Fitting an antibody to a bacterial phosphohistidine phosphatase

How can a binder hold a surface where greasy side chains lie among charged ones? It has to cover the former without stranding the latter away from water or a partner. This site on a phosphohistidine phosphatase from Hyphomicrobiales poses that problem across a helix and neighboring loops. The binder is an antibody Fv.

Target sequence: MPKLLLLRHAKSDWHSGARTDFERPLNARGREAAEAMGAFMAAEGLAPDLVLCSPSKRTRETLELVAKSLQLPEDVRFPEVLYEENDGDYQAVLRNEAGEARCCLVVGHNPMTYEAALSLAGDGASHDMARLAVKYPSGTLSILEFDAPWAELKTGSGRLTGYVRPADLTS

Starting design: VH: EVQLVESGGGLVQPGGSLRLSCAASGFTFSYYNIHWVRQAPGKGLEWVASIQVLLGYTYYADSVKGRFTISADTSKNTAYLQMNSLRAEDTAVYYCARSQSHPLDYWGQGTLVTVSS VL: DIQMTQSPSSLSASVGDRVTITCRASQRISGNRYLAWYQQKPGKAPKLLIYSASKLQSGVPSRFSGSRSGTDFTLTISSLQPEDFATYYCQQSENPSSRTFGQGTKVEIK

Predicted complex (target, then binder):
């Protein structure tokens, strides 16, 4: 039963002096949030055997900070398509790349992370579904489970089993 | 063009130490795992160690655990294999190779280590 | 640890022959993603041929193919060419601390 951990990068720094968007790093709050989310994932026993991470600075930093608490696999990939702003289809990336993974962590950007979570979540607890329908802030994690192989992912094929924002971890 | 260039091989006495280097270019070093694989003269391939460069995870074959240390320096795009307490059975050509997932998709040309009195 | 046993250990064949090499795992490998095949010519580094048990690496001729049946993994060369005389290795990588190669199969000219 495939499991998807869909993580939007943590809060980034708009005043960092980075020359490009690609190089823009996390801010201090974002770094704290990424560490907290990593600790949450570890405490919940979420153990990915595949990571697909956007190659940008802010997504890589999010992954590194998550790794302080969560044991990540050796199979970590950086598909350029996860960074594409206009036509990134994370559902298609998962169909093509996730292969035989039992648990895949995706670290990506909005709107693509949000669109993937919305499109894949066919059911779930009403509380989680309602929050997902509203927004997907920086550092948000969705947990989805599927009955079929990754190659058969389609709209509505997943069950949302968790929706967690960084704000949820502080209270 | 992807390149992996090994260096640091040579003749060393049993019980001695040697450090191998693997200089990488033509790809983003921190996206990859770097492996050392050795081949004794006339023998097959034996995996030795690997490092996941971004996260710093290290893995070792039982035959070298406690004697060898793999490391990486991202500022120099270079991985290292520190070999201590060398034995005659460590005599081999040492290849550096990379992976992003599981297959070793690019290999260097190797450096010879000879452990002999 | 999963041991990989290749057969045959060597073979002689003529140009144009169909060649089959088998690797058997000592226990079930949980996924195809953990199995690869390499070619090594004398004095050269190994070169990746097949990954994920059956997928051709970029630049590898289509006469090479890989397949799996249970614990048996097979490399096939459909029509042997002069440049294919080499030693072939399978490798499993399921456990990151225990990556094992088969002992190799030397393919020689008849």

All structures and binding effects here come from computation, and none is an experimental finding. The prefixes H: and L: mark the binder's heavy and light chains, each numbered sequentially, and target residues have no prefix. Every round mutates the current lead, initially the starting design, and is judged against it.

Q: Round 1 makes L:G31A in CDR-L1, where the glycine only grazes E100. What does an added methyl group do?

A: It is predicted to destabilize the complex severely, and the lead stays unchanged. The model finds no reliable binding pose. Glycine allows backbone shapes that alanine resists, and this loop may need one to present L:N32 and L:R33 to the target.

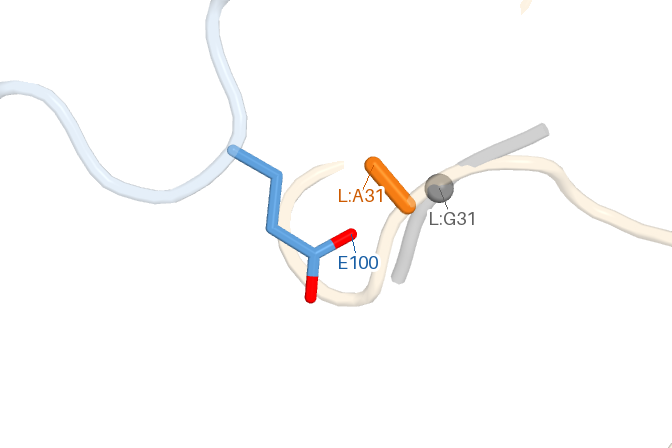
L:G31A beside E100, with the old side chain in gray, the new one in orange and target residues in blue. Only one of the repeated predictions is pictured each time, with dashes for its possible hydrogen bonds; the discussion ignores those that don't recur across predictions.

Q: Next door, L:S30 has no lasting contact with the target. How does L:S30E fare?

A: The predicted effect is positive, and this variant becomes the current lead. The glutamate just brushes R102. No salt bridge appears, but a negative charge may ease the repulsion between R102 and the nearby L:R33.

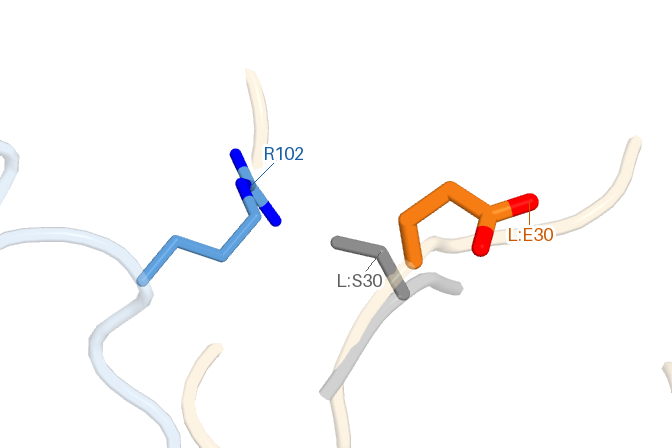
L:S30E with the target's R102.

Q: Round 3 pairs H:L54K with L:N32Y. The CDR-H2 leucine rests against E64 and F78, while the CDR-L1 asparagine hydrogen-bonds to E100 through its own backbone. What follows?

A: The variant is far less likely to bind, by the model, and is discarded. It has no trustworthy pose. Lysine may bring charge into a partly greasy spot, or tyrosine may distort the light-chain loop, but the two effects cannot be separated.

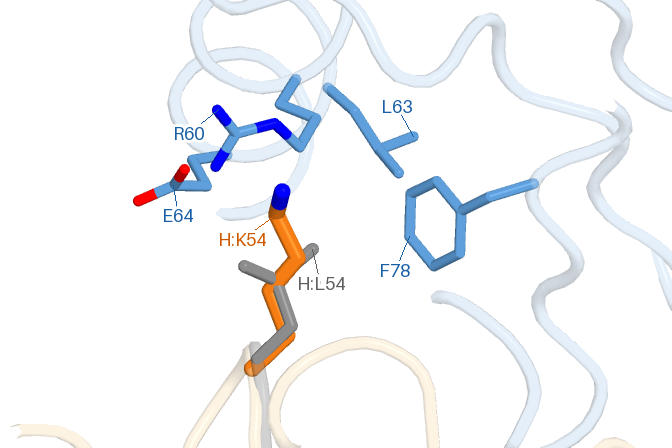
H:L54K near R60, L63, E64 and F78, with the variant overlaid on the earlier design's pose.

Q: In CDR-H1, H:Y31 lies against P55 and F78. What happens with H:Y31G?

A: This mutation is predicted to be very harmful, so tyrosine stays. No dependable pose emerges. Glycine removes the ring that covers these nonpolar residues and also loosens the backbone, either of which could be costly.

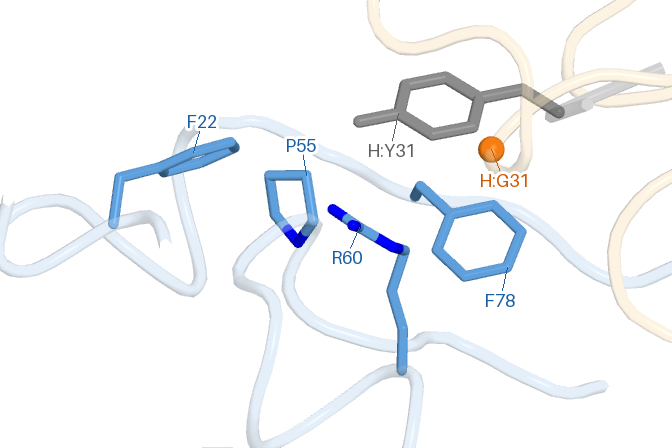
H:Y31G with F22, P55, R60 and F78.

Q: H:L55, in CDR-H2, touches E64 and L72. What comes of enlarging it with H:L55F?

A: The predicted effect is strongly negative, and leucine is retained. Phenylalanine keeps both neighbors and reaches L63, A67 and V76, while H:H102 stops packing against E74. The ring may wedge the binder out of position, so touching more of the target need not mean fitting it better.

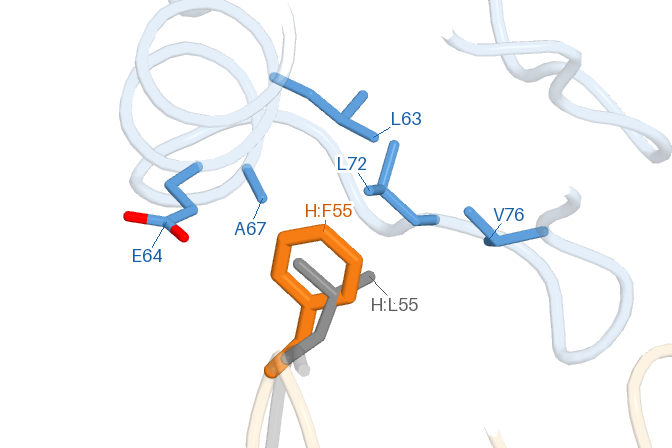
H:L55F among L63, E64, A67, L72 and V76.

Q: Round 6 returns to the tyrosine on P55 and F78. Does removing its hydroxyl with H:Y31F matter?

A: The change is predicted to stabilize the complex and joins L:S30E in the current lead. Phenylalanine still covers P55 and F78 and now also meets R60. A plausible reading is that the ring settles more comfortably without a hydroxyl that needs water or a hydrogen-bond partner.

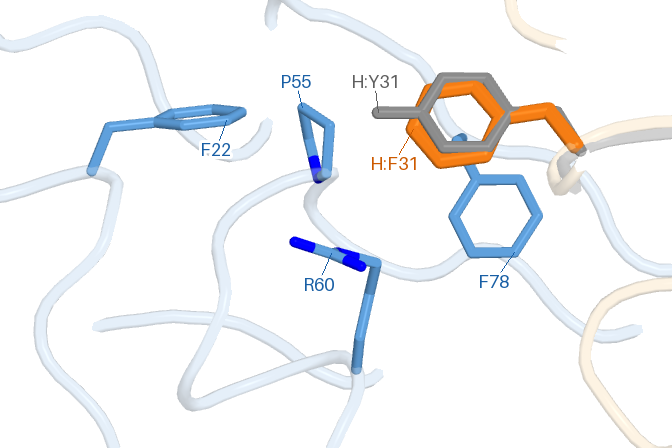
H:Y31F with F22, P55, R60 and F78.

Q: H:F31 now sits against P55, R60 and F78. How does H:F31L, another nonpolar choice, compare?

A: By the model, binding becomes much less likely, and phenylalanine stays. Leucine touches the same residues, but contacts shift elsewhere. H:N33 loses its hydrogen bond to the E74 backbone, and H:H102 leaves E74 to bond with D75, while H:Q100 gains F78 and H:S101 gains R77. A flat ring may seat the heavy chain in a way that a branched side chain cannot.

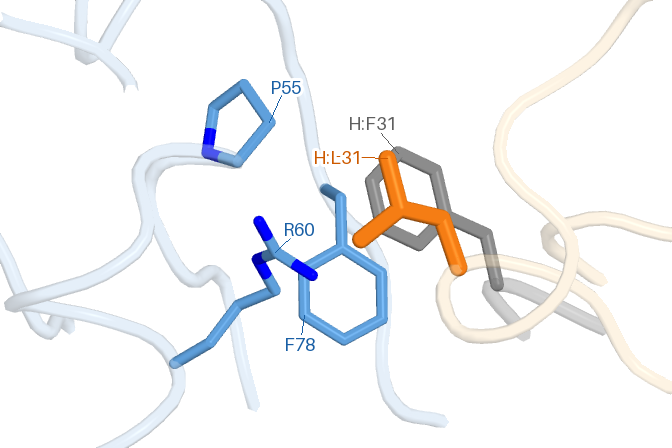
H:F31L against P55, R60 and F78.

Q: Round 8 combines H:L54H and H:Y57W in CDR-H2. The leucine contacts E64 and F78, and the tyrosine packs against L72 and hydrogen-bonds to its backbone. What is the result?

A: Together they are predicted to destabilize the complex greatly, and neither is kept. Histidine retains only F78. Tryptophan touches A67, Q71 and L72 but lacks the backbone hydrogen bond, and H:H102 loses its bond to E74. The missing tyrosine hydroxyl or the more polar residue beside F78 could be responsible.

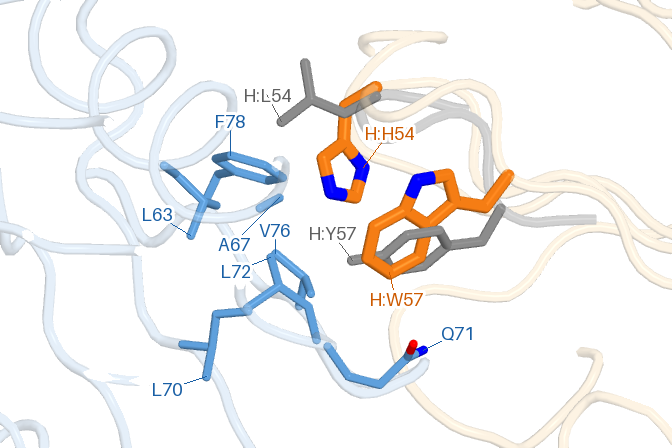
H:L54H and H:Y57W with L63, A67, L70, Q71, L72, V76 and F78.

Q: What does H:L55W do in place of the leucine that touches E64 and L72?

A: The model predicts a large negative effect, leaving the lead as it is. Tryptophan adds L63, and H:Q52 gains a hydrogen bond to the P73 backbone, but H:Y57 loses both its packing and its bond to L72. As with phenylalanine here, extra bulk seems to come at the expense of other contacts.

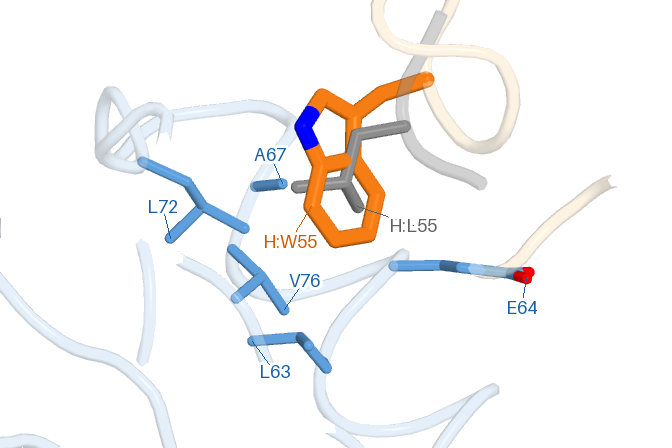
H:L55W among L63, E64, A67, L72 and V76.

Q: L:R99, in CDR-L3, forms a salt bridge with E74. How does the polar but neutral L:R99Q perform?

A: It is predicted to do serious harm and is dropped. The model cannot place the variant with confidence. Glutamine can form hydrogen bonds, but it lacks the charge and reach that probably make arginine a good partner for E74.

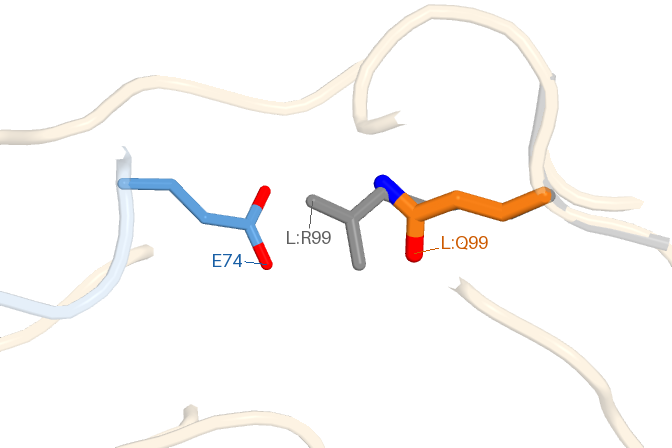
L:R99Q near E74, with the variant overlaid on the earlier design's pose.

Q: L:R33, in CDR-L1, makes a salt bridge with D49, packs against E100 and bonds to it through the binder's backbone, and lies near the like-charged R102. What is the net effect of L:R33L?

A: The complex is predicted to be much less stable, so arginine remains. Leucine merely skims D75, R77 and E100, and H:H102 loses its hold on E74. Any relief from repulsion by R102 appears to be outweighed by losing the links to D49 and E100.

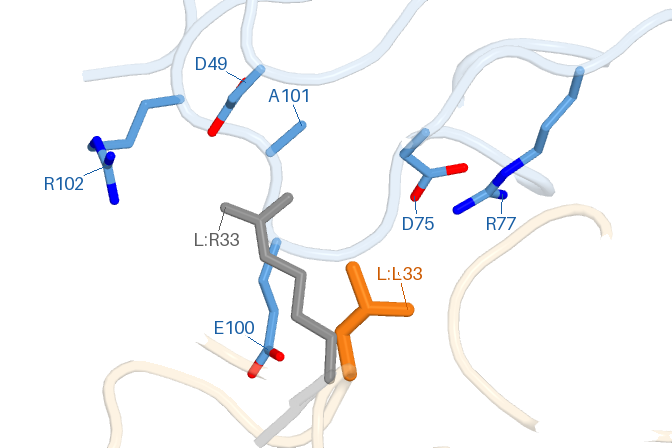
L:R33L with D49, D75, R77, E100, A101 and R102.

Q: Round 12 puts a charge where phenylalanine covers P55, R60 and F78. How does H:F31R turn out?

A: This variant is far less likely to bind, according to the model, and is set aside. Arginine keeps F78 and forms a salt bridge with E80, but gives up P55 and R60, while H:H102 loses its bond to E74. The new ion pair apparently cannot replace the ring's packing, and R60 may repel the added charge.

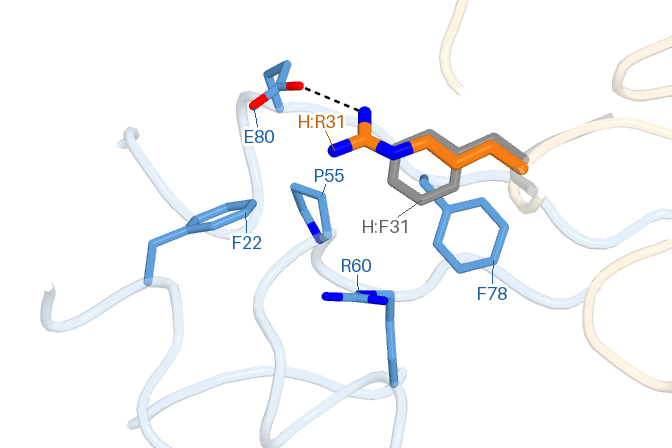
H:F31R with F22, P55, R60, F78 and E80.

Q: In CDR-H3, H:H102 packs against E74 and hydrogen-bonds to it. What does H:H102K bring?

A: The predicted effect is negative, though more moderate than the earlier losses, and histidine is kept. Lysine makes no stable contact with the target. H:N33 gains packing on E74 and H:S101 on R77, while L:R33 loses its packing on E100. Despite a suitable charge, flexible lysine may prefer the solvent to the space histidine fills.

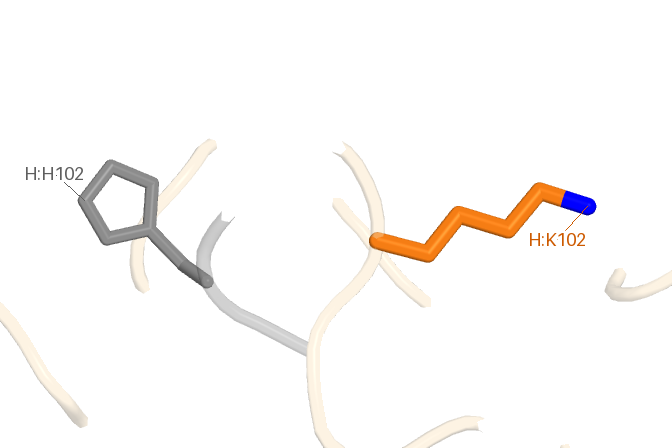
H:H102K with the old binder overlaid on the new pose, and no target residue near enough to draw.

Q: Round 14 revisits the arginine paired with E74. What does the nonpolar L:R99I do?

A: It is predicted to destabilize the complex badly and is not carried forward. No convincing pose is found. Isoleucine and glutamine differ in polarity yet fare alike, which points to arginine's charge and length as what E74 needs.

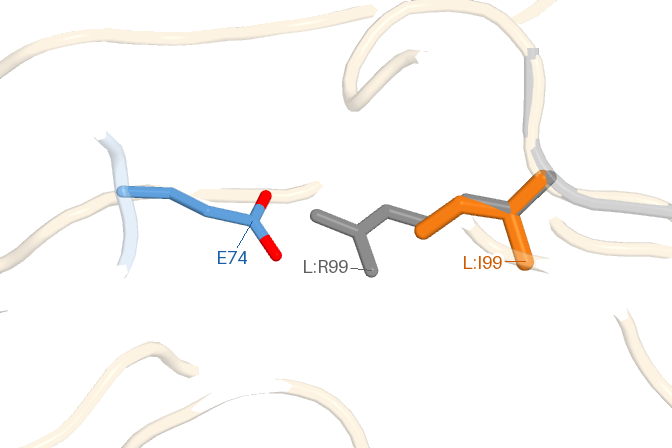
L:R99I near E74, with the variant overlaid on the earlier design's pose.

Q: Round 15 pairs H:L54F with H:P103S. The leucine touches E64 and F78, while the CDR-H3 proline has no persistent target contact. How does the pair do?

A: The combination is predicted to be helpful, and both mutations enter the current lead. Phenylalanine extends to R60 and L63 while keeping E64 and F78, and serine stays clear of the target. H:L55 gains A67, and H:H102 trades packing on E74 for a hydrogen bond to D75. The ring may fill the space beside the helix better, or losing proline may let CDR-H3 adjust, so neither mutation can take the credit alone.

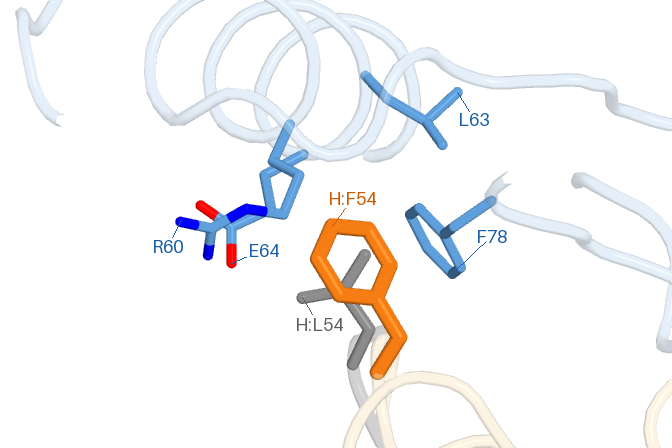
H:L54F against R60, L63, E64 and F78.

Q: H:F31 contacts P55, R60 and F78, and H:F54 contacts R60, L63, E64 and F78. What happens with H:F31L and H:F54L together?

A: The pair is predicted to be very harmful, and both rings stay. H:L31 keeps the same neighbors, but H:L54 holds only R60 and F78. New contacts link H:S30 to R60, H:Q100 to F78 and L:R33 to D75, while H:Q52 leaves E74, H:L55 leaves A67 and H:Y57 leaves Q71. Since H:F31L alone carries a large predicted penalty in round 7, the share due to H:F54L is uncertain.

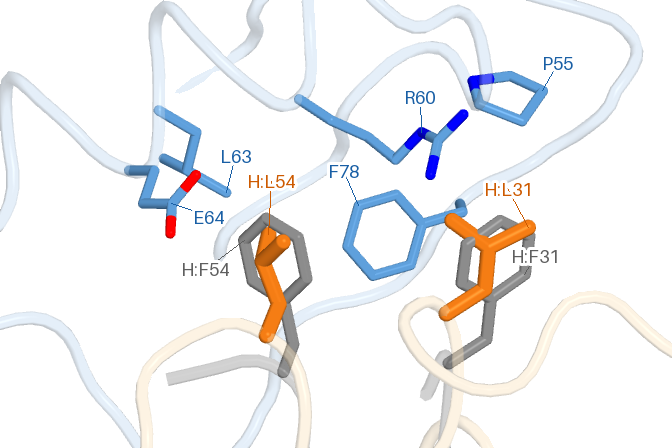
H:F31L and H:F54L with P55, R60, L63, E64 and F78.

The best design overall is the round 15 lead, carrying L:S30E, H:Y31F, H:L54F and H:P103S. Its interface is modelled with confidence, and it is predicted to be far more likely to bind than the starting design.

Final design: VH: EVQLVESGGGLVQPGGSLRLSCAASGFTFSFYNIHWVRQAPGKGLEWVASIQVFLGYTYYADSVKGRFTISADTSKNTAYLQMNSLRAEDTAVYYCARSQSHSLDYWGQGTLVTVSS VL: DIQMTQSPSSLSASVGDRVTITCRASQRIEGNRYLAWYQQKPGKAPKLLIYSASKLQSGVPSRFSGSRSGTDFTLTISSLQPEDFATYYCQQSENPSSRTFGQGTKVEIK

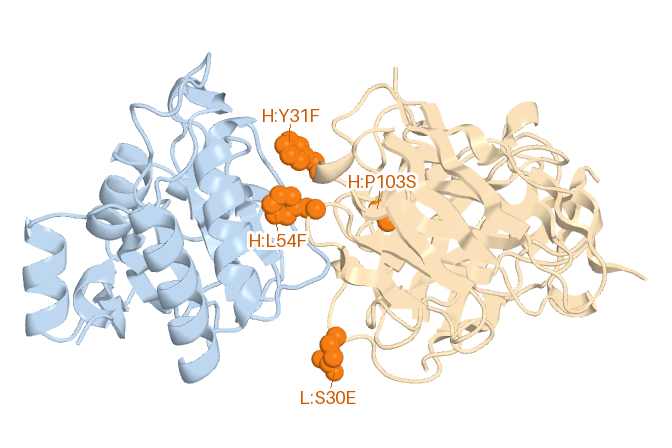
The whole final complex, with the target in pale blue, the binder in pale orange and the side chains that differ from the start as orange spheres.

So what does this target want? Around F78, the predictions favor aromatic rings: H:F31 over P55 and R60, and H:F54 against the helix, though the latter's gain is seen only alongside H:S103. Beside L72 they favor the compact H:L55, and the best design keeps H:Y57 bonded to that residue's backbone.

At the acidic loops, they favor arginines, with L:R99 paired to E74 and L:R33 to D49. They also prefer histidine to lysine at H:102, glycine to alanine at L:31, and glutamate to serine at L:30, near R102.

The predictions argue against neutralizing either arginine, putting a large ring at H:55, or replacing the ring at H:31 with a small, branched or charged residue. They also caution against extra contacts that come at the cost of existing ones.